The target is the core domain of a ClpS adaptor protein from Pseudonocardiaceae: MVLWDDDINTKATVAFVLHRVVGLPLGKSLDLPAEVDERGVAQVGIFDGLAEAELVAARMQVFGLHSGVVRA

The starting design is an 82-residue minibinder: NSYAVLLDSESGEGFLSMKIAFRIARLIDKAVESGKKSAAKVAALARKTREEFAKAGRENGSPAETRRKRRRALAKLIRALQ

The two are predicted to dock like this:
Amino acid sequence: MVLWDDDINTKATVAFVLHRVVGLPLGKSLDLPAEVDERGVAQVGIFDGLAEAELVAARMQVFGLHSGVVRA
Amino acid sequence: NSYAVLLDSESGEGFLSMKIAFRIARLIDKAVESGKKSAAKVAALARKTREEFAKAGRENGSPAETRRKRRRALAKLIRALQ
Repeated sequence: MVLWDDDINTKATVAFVLHRVVGLPLGKSLDLPAEVDERGVAQVGIFDGLAEAELVAARMQVFGLHSGVVRA
Repeated sequence: NSYAVLLDSESGEGFLSMKIAFRIARLIDKAVESGKKSAAKVAALARKTREEFAKAGRENGSPAETRRKRRRALAKLIRALQ
């Protein structure tokens, strides 16, 4: 499948990863890239354990998504 | 207590194919599921990789050099998970 330009591809890839790899609802997955563009950062999710959060962040990083883990 | 996962504006460079990225994500999952490594150990390895990614991005290098350093960090992670 031929993809769009780099900016559109990046946002589509981010939404795909958030939805299919992280497990977010599709609507949120589609909205988060725009929120990041607007605000510089967006919350992906809240998790009960540090190890769980770090694993989610790690999966994101494998796909090139820059992630962080903070105490909520 | 709760922990938030954040996505920030520093874009990932599209240096990995989706096929390779999914393979690595699967290795992470299998390392935890097999019981050979605890989730804490796998998370620590993944965190180290994330820190290497950030370090490469902060250095004054070409985009190609940054990609090479990030690929090296991923290779280390893959070896540690196997």

The binder's first strand, Y3 to D8, runs between two target segments, V41 to F47 and H66 to V70, making backbone hydrogen bonds with both. Its first helix covers a hydrophobic patch formed by target F16, V21, V62 and F63, and its second helix lies near target E54. All structures and binding effects here are computed predictions, not experimental measurements.

Every mutation is in the binder. Each mutant is built from and compared with the parent, the best design so far, and its mutations carry forward only if it improves on that parent.

Strand residue A4 touches target Q43 and pairs with the backbone of target V70. Is any binding penalty predicted from A4→P?

Yes, a penalty. The mutant cannot be placed reliably on the target. Proline lacks a backbone NH and may strain the strand in this parent, but there are no contacts to confirm that.

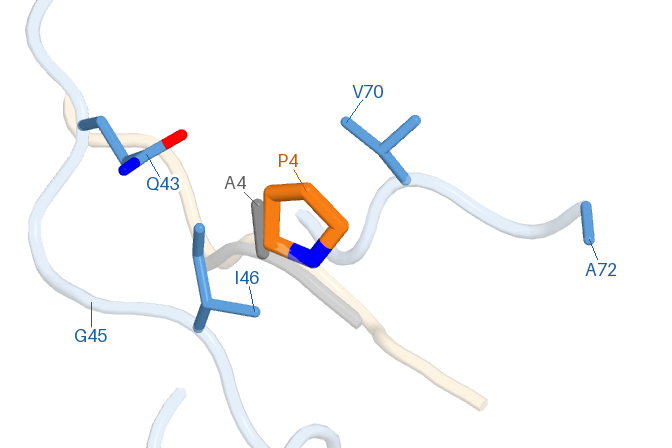
A4→P beside target Q43, I46 and V70, with the old side chain gray, the new one orange and target residues blue. These views use one predicted model apiece and draw its polar contacts as dashes; the text goes by what most predictions agree on, which may be fewer bonds.

Binder Y3 touches target G49, L50, V69 and R71, L7 nestles among target V36, M60 and L65, and A21 meets target F63. Is it correct that the mutant with Y3→L, L7→G and A21→F outperforms the parent in predicted binding?

Incorrect; it underperforms badly, with no dependable binding arrangement. Glycine strips away a hydrophobic strand anchor and phenylalanine may crowd the first helix, though no single mutation can be blamed.

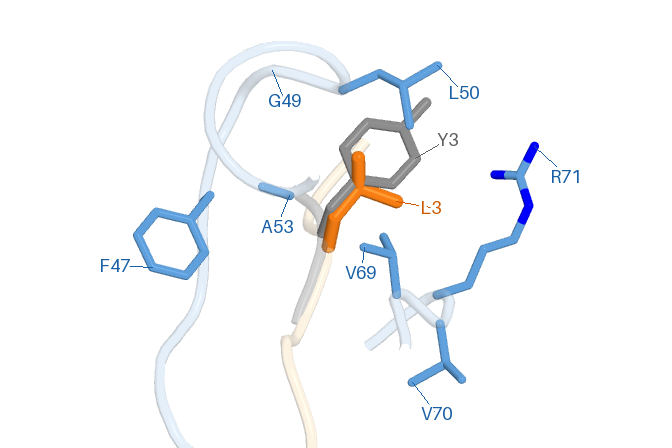
Y3→L near target G49, L50, V69 and R71.

Binder A4 lies against target Q43, loop residue S9 against target G40, and helix residue F22 against target F16, V21 and F63. Is the modelled effect of A4→Q, S9→Y and F22→V on affinity positive, negative or null?

Negative. The complex becomes uncertain. One plausible cause is that valine covers less of the hydrophobic patch than an aromatic ring does.

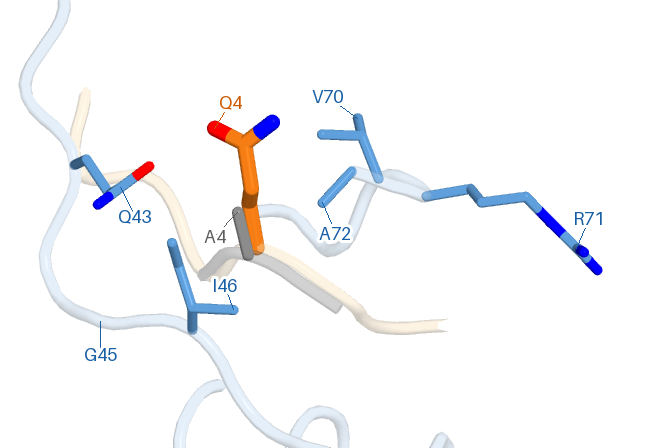
A4→Q near target Q43, I46 and V70.

In the binder's first helix, D29 forms a salt bridge with target R59. Is any binding penalty expected from D29→K?

None, and no bonus either. Lysine rests against target R59, which also gains contacts with binder A25 and I28. These may offset the lost charge pair.

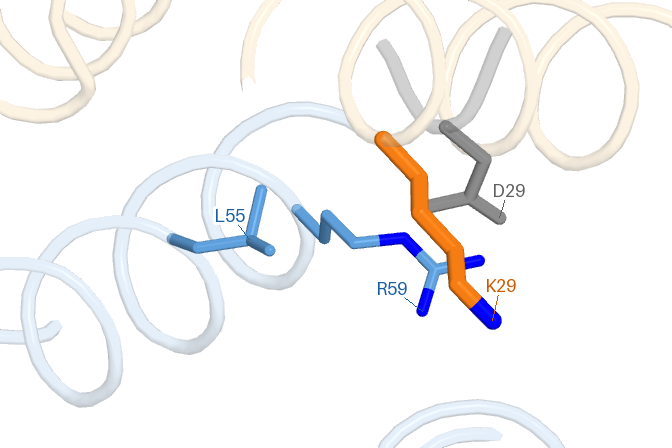
D29→K beside target L55 and R59.

Binder Y3 sits against target L50 and V69, while R50, in the second helix, only grazes target Q61. Is it correct that Y3→F with R50→K beats the parent in predicted binding?

Incorrect; it falls behind, and its placement is unreliable. Both mutations are conservative, so the tyrosine hydroxyl, the arginine guanidinium group or both may matter.

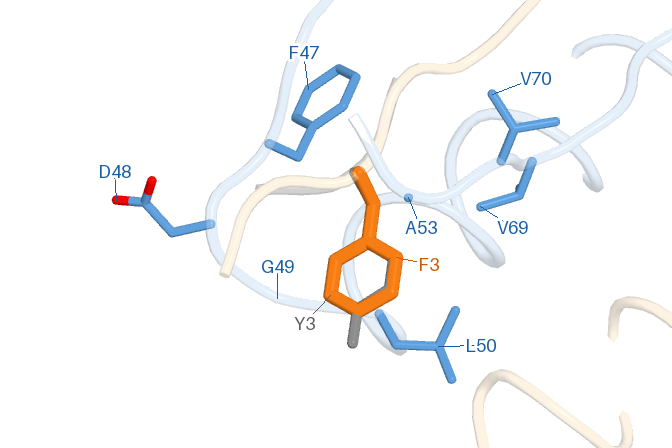
Y3→F near target F47, L50 and V69.

In the first helix, binder A25 scarcely reaches target V62 and F63. Is the computed effect of A25→L on affinity positive, negative or null?

Positive, and this mutant becomes the parent. Leucine presses against target R59 and F63, probably filling hydrophobic space that alanine leaves open. Elsewhere, binder M18 gains target I8 and binder N1 loses its hydrogen bond to target R71.

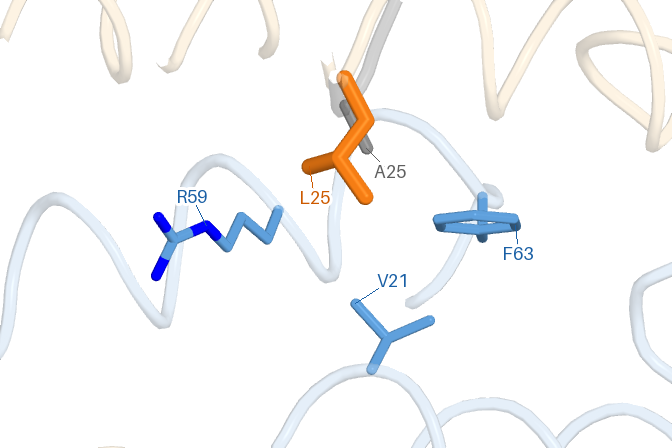
A25→L among target V21, R59 and F63.

Binder Y3 contacts target G49, L50, V69 and R71, and helix residue M18 contacts target I8, F16 and F63. Do Y3→P and M18→L carry a predicted binding penalty?

Yes, a large one. Proline keeps the backbone bond to target F47 and reaches A53, but loses V69 and R71. Leucine retains only target F63. Thinner packing at either site could explain the drop.

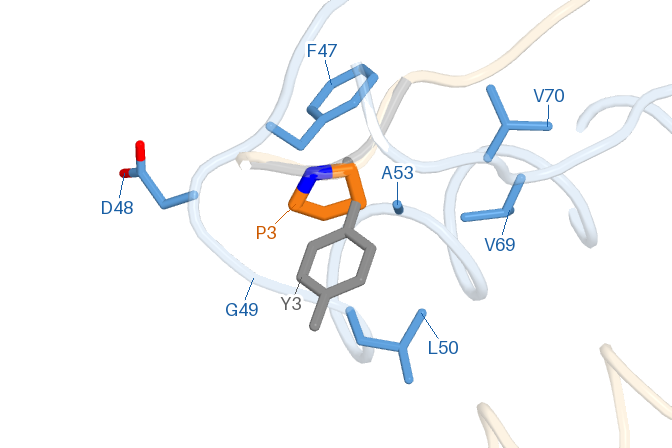
Y3→P near target F47, L50, A53 and V69.

Strand residue L6 touches target V41, Q43 and V70, loop residue G12 hydrogen-bonds to target N9, and R50 leans on target G64 and H66. Is it correct that L6→V, G12→E and R50→A together improve modelled binding?

Incorrect; they weaken it. Valine gains packing with target G68 but loses Q43 and V70, glutamate pairs with the backbone of target G64, and alanine makes no lasting contact. The shortened side chains probably give up useful packing.

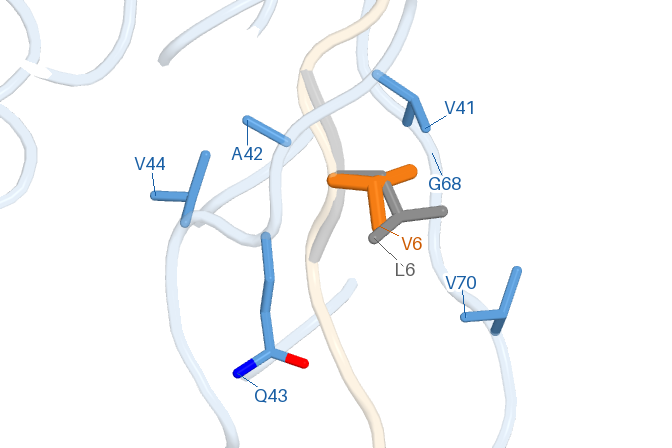
L6→V near target V41, Q43, G68 and V70.

Binder L7 points from the strand toward target V36, M60 and L65. Is the predicted effect of L7→I on affinity positive, negative or null?

Negative. Isoleucine keeps target M60 and L65 but trades V36 for A42 and V44. The two side chains are equal in size, so this pocket appears to prefer leucine's shape, which branches farther from the backbone.

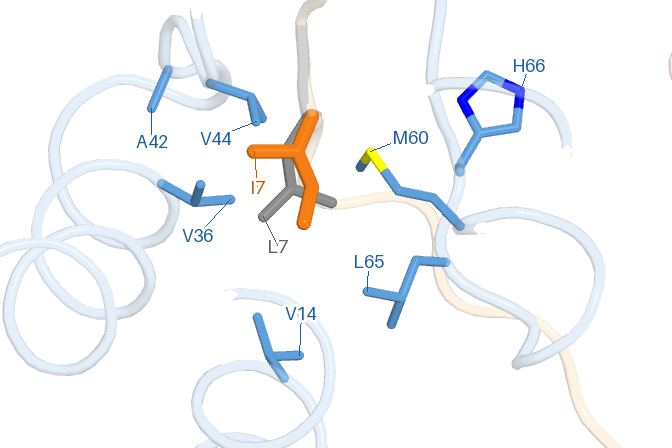
L7→I among target V36, V44, M60 and L65.

Binder A4 touches target Q43, V5 fits among target V44, F47, A53 and V56, and second-helix A40 meets target E54. Is any binding penalty computed for A4→G, V5→A and A40→G?

Yes, a penalty. All three positions are left with backbone hydrogen bonds alone. Those apparently cannot replace side-chain packing, and the glycines may also loosen the strand and helix.

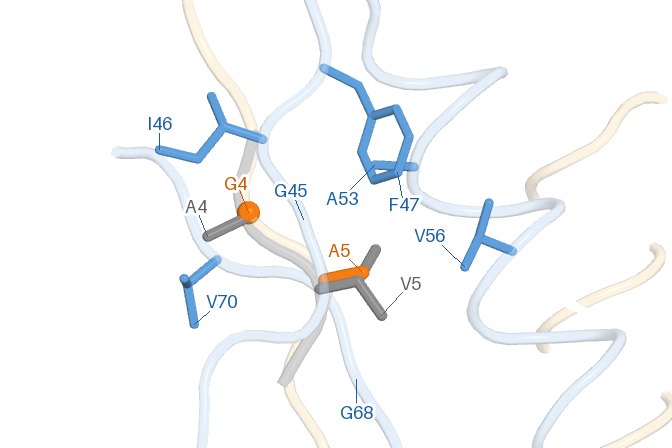
V5→A and A4→G near target F47, A53, V56 and V70.

Binder L7 occupies the pocket at target V36, M60 and L65, D8 contacts target V41 and H66, and loop residue F15 covers target Q61, V62 and G64. Is it correct that the mutant with L7→H, D8→N and F15→E is predicted to bind better than the parent?

Incorrect; it does far worse, and no convincing complex emerges. Putting polar side chains at two hydrophobic contacts is a likely cause.

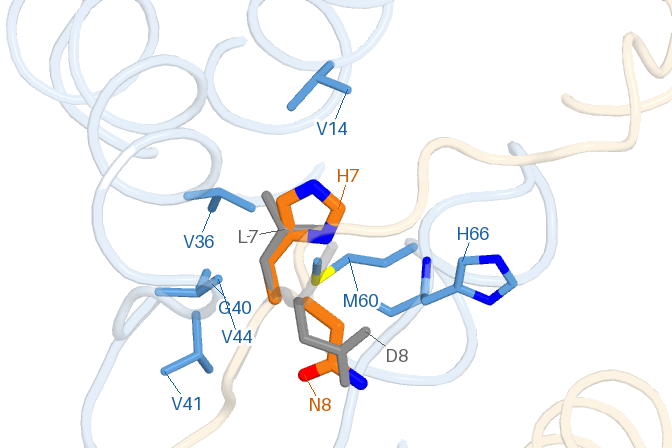
L7→H and D8→N near target V36, V41, M60 and H66.

Binder A4 touches target Q43, first-helix I20 touches target M1 and L3, and second-helix A43 touches target A58. Is the expected effect of A4→P, I20→Q and A43→L on affinity positive, negative or null?

Strongly positive, and all three carry forward. Proline contacts target Q43, I46 and V70 while keeping the backbone bond to V70. Glutamine has no steady target partner, and leucine spreads across target E54, A57 and A58. Since A4→P alone hurts the starting design, the gain presumably depends on its companions or the changed parent.

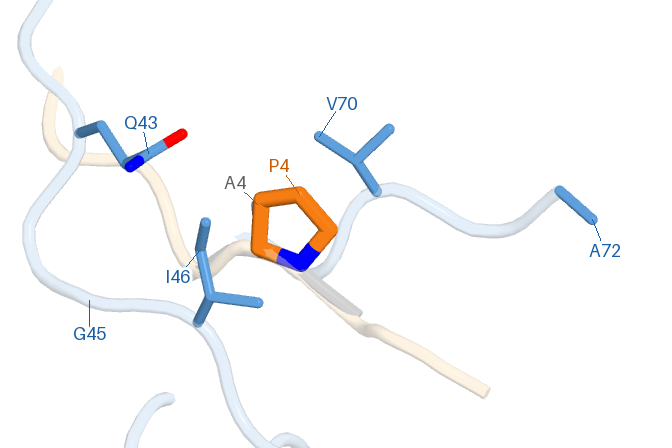
A4→P near target Q43, I46 and V70.

Binder K19 has no stable target contact, the A40 backbone bonds to target E54, and R50 hydrogen-bonds to target Q61 and H66. Is any binding penalty predicted from K19→H, A40→T and R50→Q?

Yes, a heavy one. Histidine stays off the interface, threonine adds contacts with target E54, and glutamine holds only target Q61. Losing arginine's reach may contribute, but the contacts do not explain so large a drop.

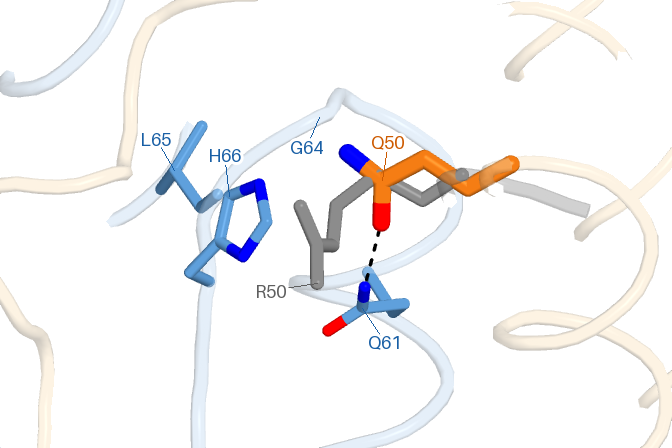
R50→Q near target Q61, G64 and H66.

Binder L7 reaches target V36, M60 and L65, and L25 rests on target R59, V62 and F63. Is it correct that L7→I with L25→I outperforms the parent in computed binding?

Incorrect; it underperforms. I25 keeps the same partners, while I7 again misses target V36 and binder F15 loses target V62 and F63. L7→I is the likelier cause, given its effect alone.

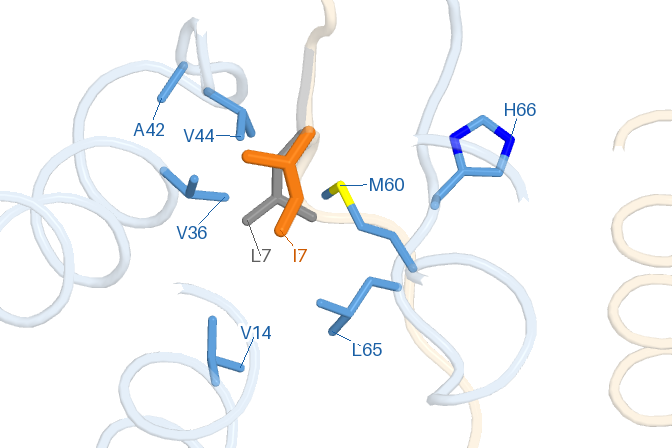
L7→I beside target V36, A42, M60 and L65.

Binder L6 touches target V41, Q43 and V70, L25 touches target R59, V62 and F63, and R50 bonds to target Q61 and H66. Is the modelled effect of L6→I, L25→V and R50→Y on affinity positive, negative or null?

Essentially null. Isoleucine trades target Q43 for G68, valine keeps leucine's partners, and tyrosine lies against target Q61 and G64 without the hydrogen bonds. Hydrophobic packing seems adequate here, although gains could be masking losses.

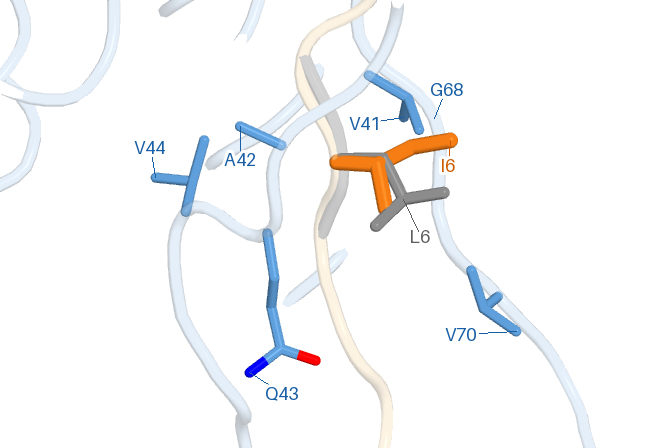
L6→I near target V41, Q43, G68 and V70.

Binder Y3 contacts target D48, G49, L50 and V69, L6 contacts target V41, Q43 and V70, and L43 spans target E54, A57 and A58. Is any binding penalty expected from Y3→W, L6→M and L43→M?

Yes, a penalty. Tryptophan exchanges target D48 for R71, M6 adds target A42, and M43 loses target A58. The bulkier ring or the more flexible methionines may fit less snugly.

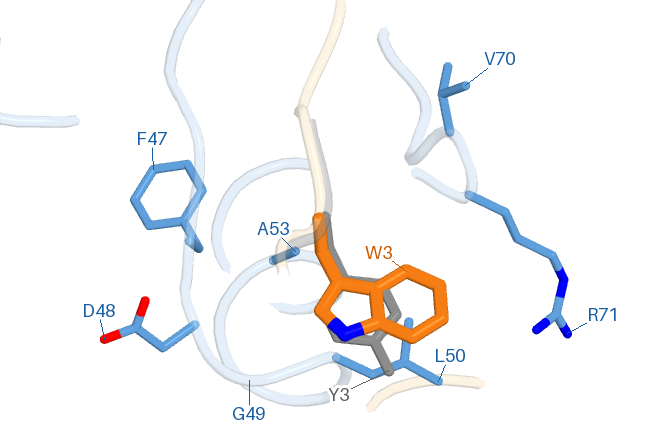
Y3→W near target D48, L50 and R71.

Binder F53 and L74, in the second and third helices, make no sustained contact with the target. Is it correct that F53→M with L74→A outperforms the parent in predicted binding?

Correct; it outperforms the parent and replaces it. Neither new residue engages the target, so direct contacts do not explain the gain. The helices may settle differently: binder G12 bonds to target G64 and L25 reaches target V21, while binder F15 and R50 lose some contacts.

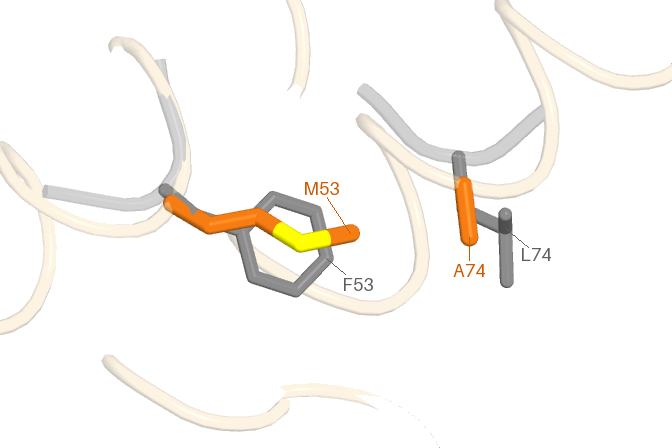
F53→M and L74→A, with no target residue close enough to be drawn.

Binder P4 lies against target Q43, I46 and V70, and L43 against target E54, A57 and A58. Is the predicted effect of P4→F and L43→A on affinity positive, negative or null?

Negative. Phenylalanine keeps proline's partners and adds target A72, but alanine retains only target E54. Lost helix packing is a plausible cause, though the two mutations are not separated.

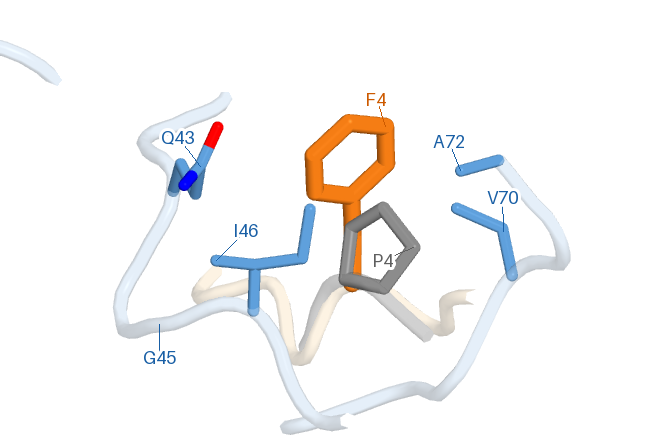
P4→F near target Q43, I46, V70 and A72.

The best design overall is the F53→M and L74→A mutant, which inherits A4→P, I20→Q, A25→L and A43→L. It has a confidently modelled interface and is predicted to bind far better than the starting design.

Its sequence is: NSYPVLLDSESGEGFLSMKQAFRILRLIDKAVESGKKSAAKVLALARKTREEMAKAGRENGSPAETRRKRRRAAAKLIRALQ

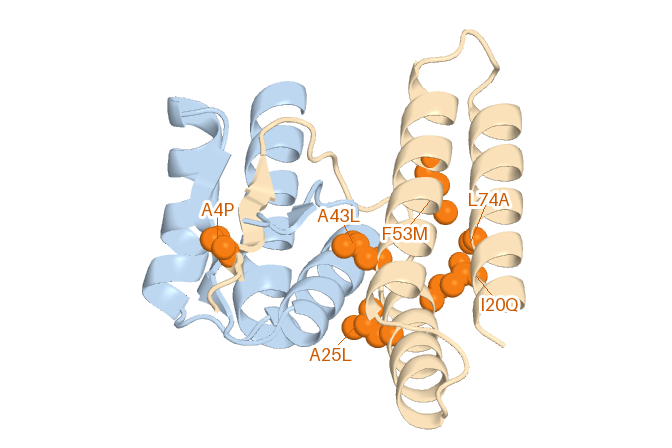
The final complex, with the target pale blue, the binder pale orange and side chains that differ from the start as orange spheres.

Against this target, the predictions favor a binder strand that pairs on both edges and carries well-fitted side chains: tyrosine at 3, valine at 5, leucine or perhaps isoleucine at 6, and, most clearly, leucine at 7 for the pocket at target V36, M60 and L65. Proline at 4 is favored only alongside other mutations.

On the binder's helices, they favor M18 and F22 over target F16 and F63, an aliphatic side chain larger than alanine at 25, and leucine at 43 against target A57 and A58. Binder position 50 appears to suit arginine or possibly tyrosine, the salt bridge from D29 seems dispensable, and M53 with A74 helps from outside the interface.

They argue against isoleucine at 7 and, on the less direct evidence of combined mutations, against replacing Y3, trimming strand anchors to alanine or glycine, or putting polar side chains at hydrophobic contacts.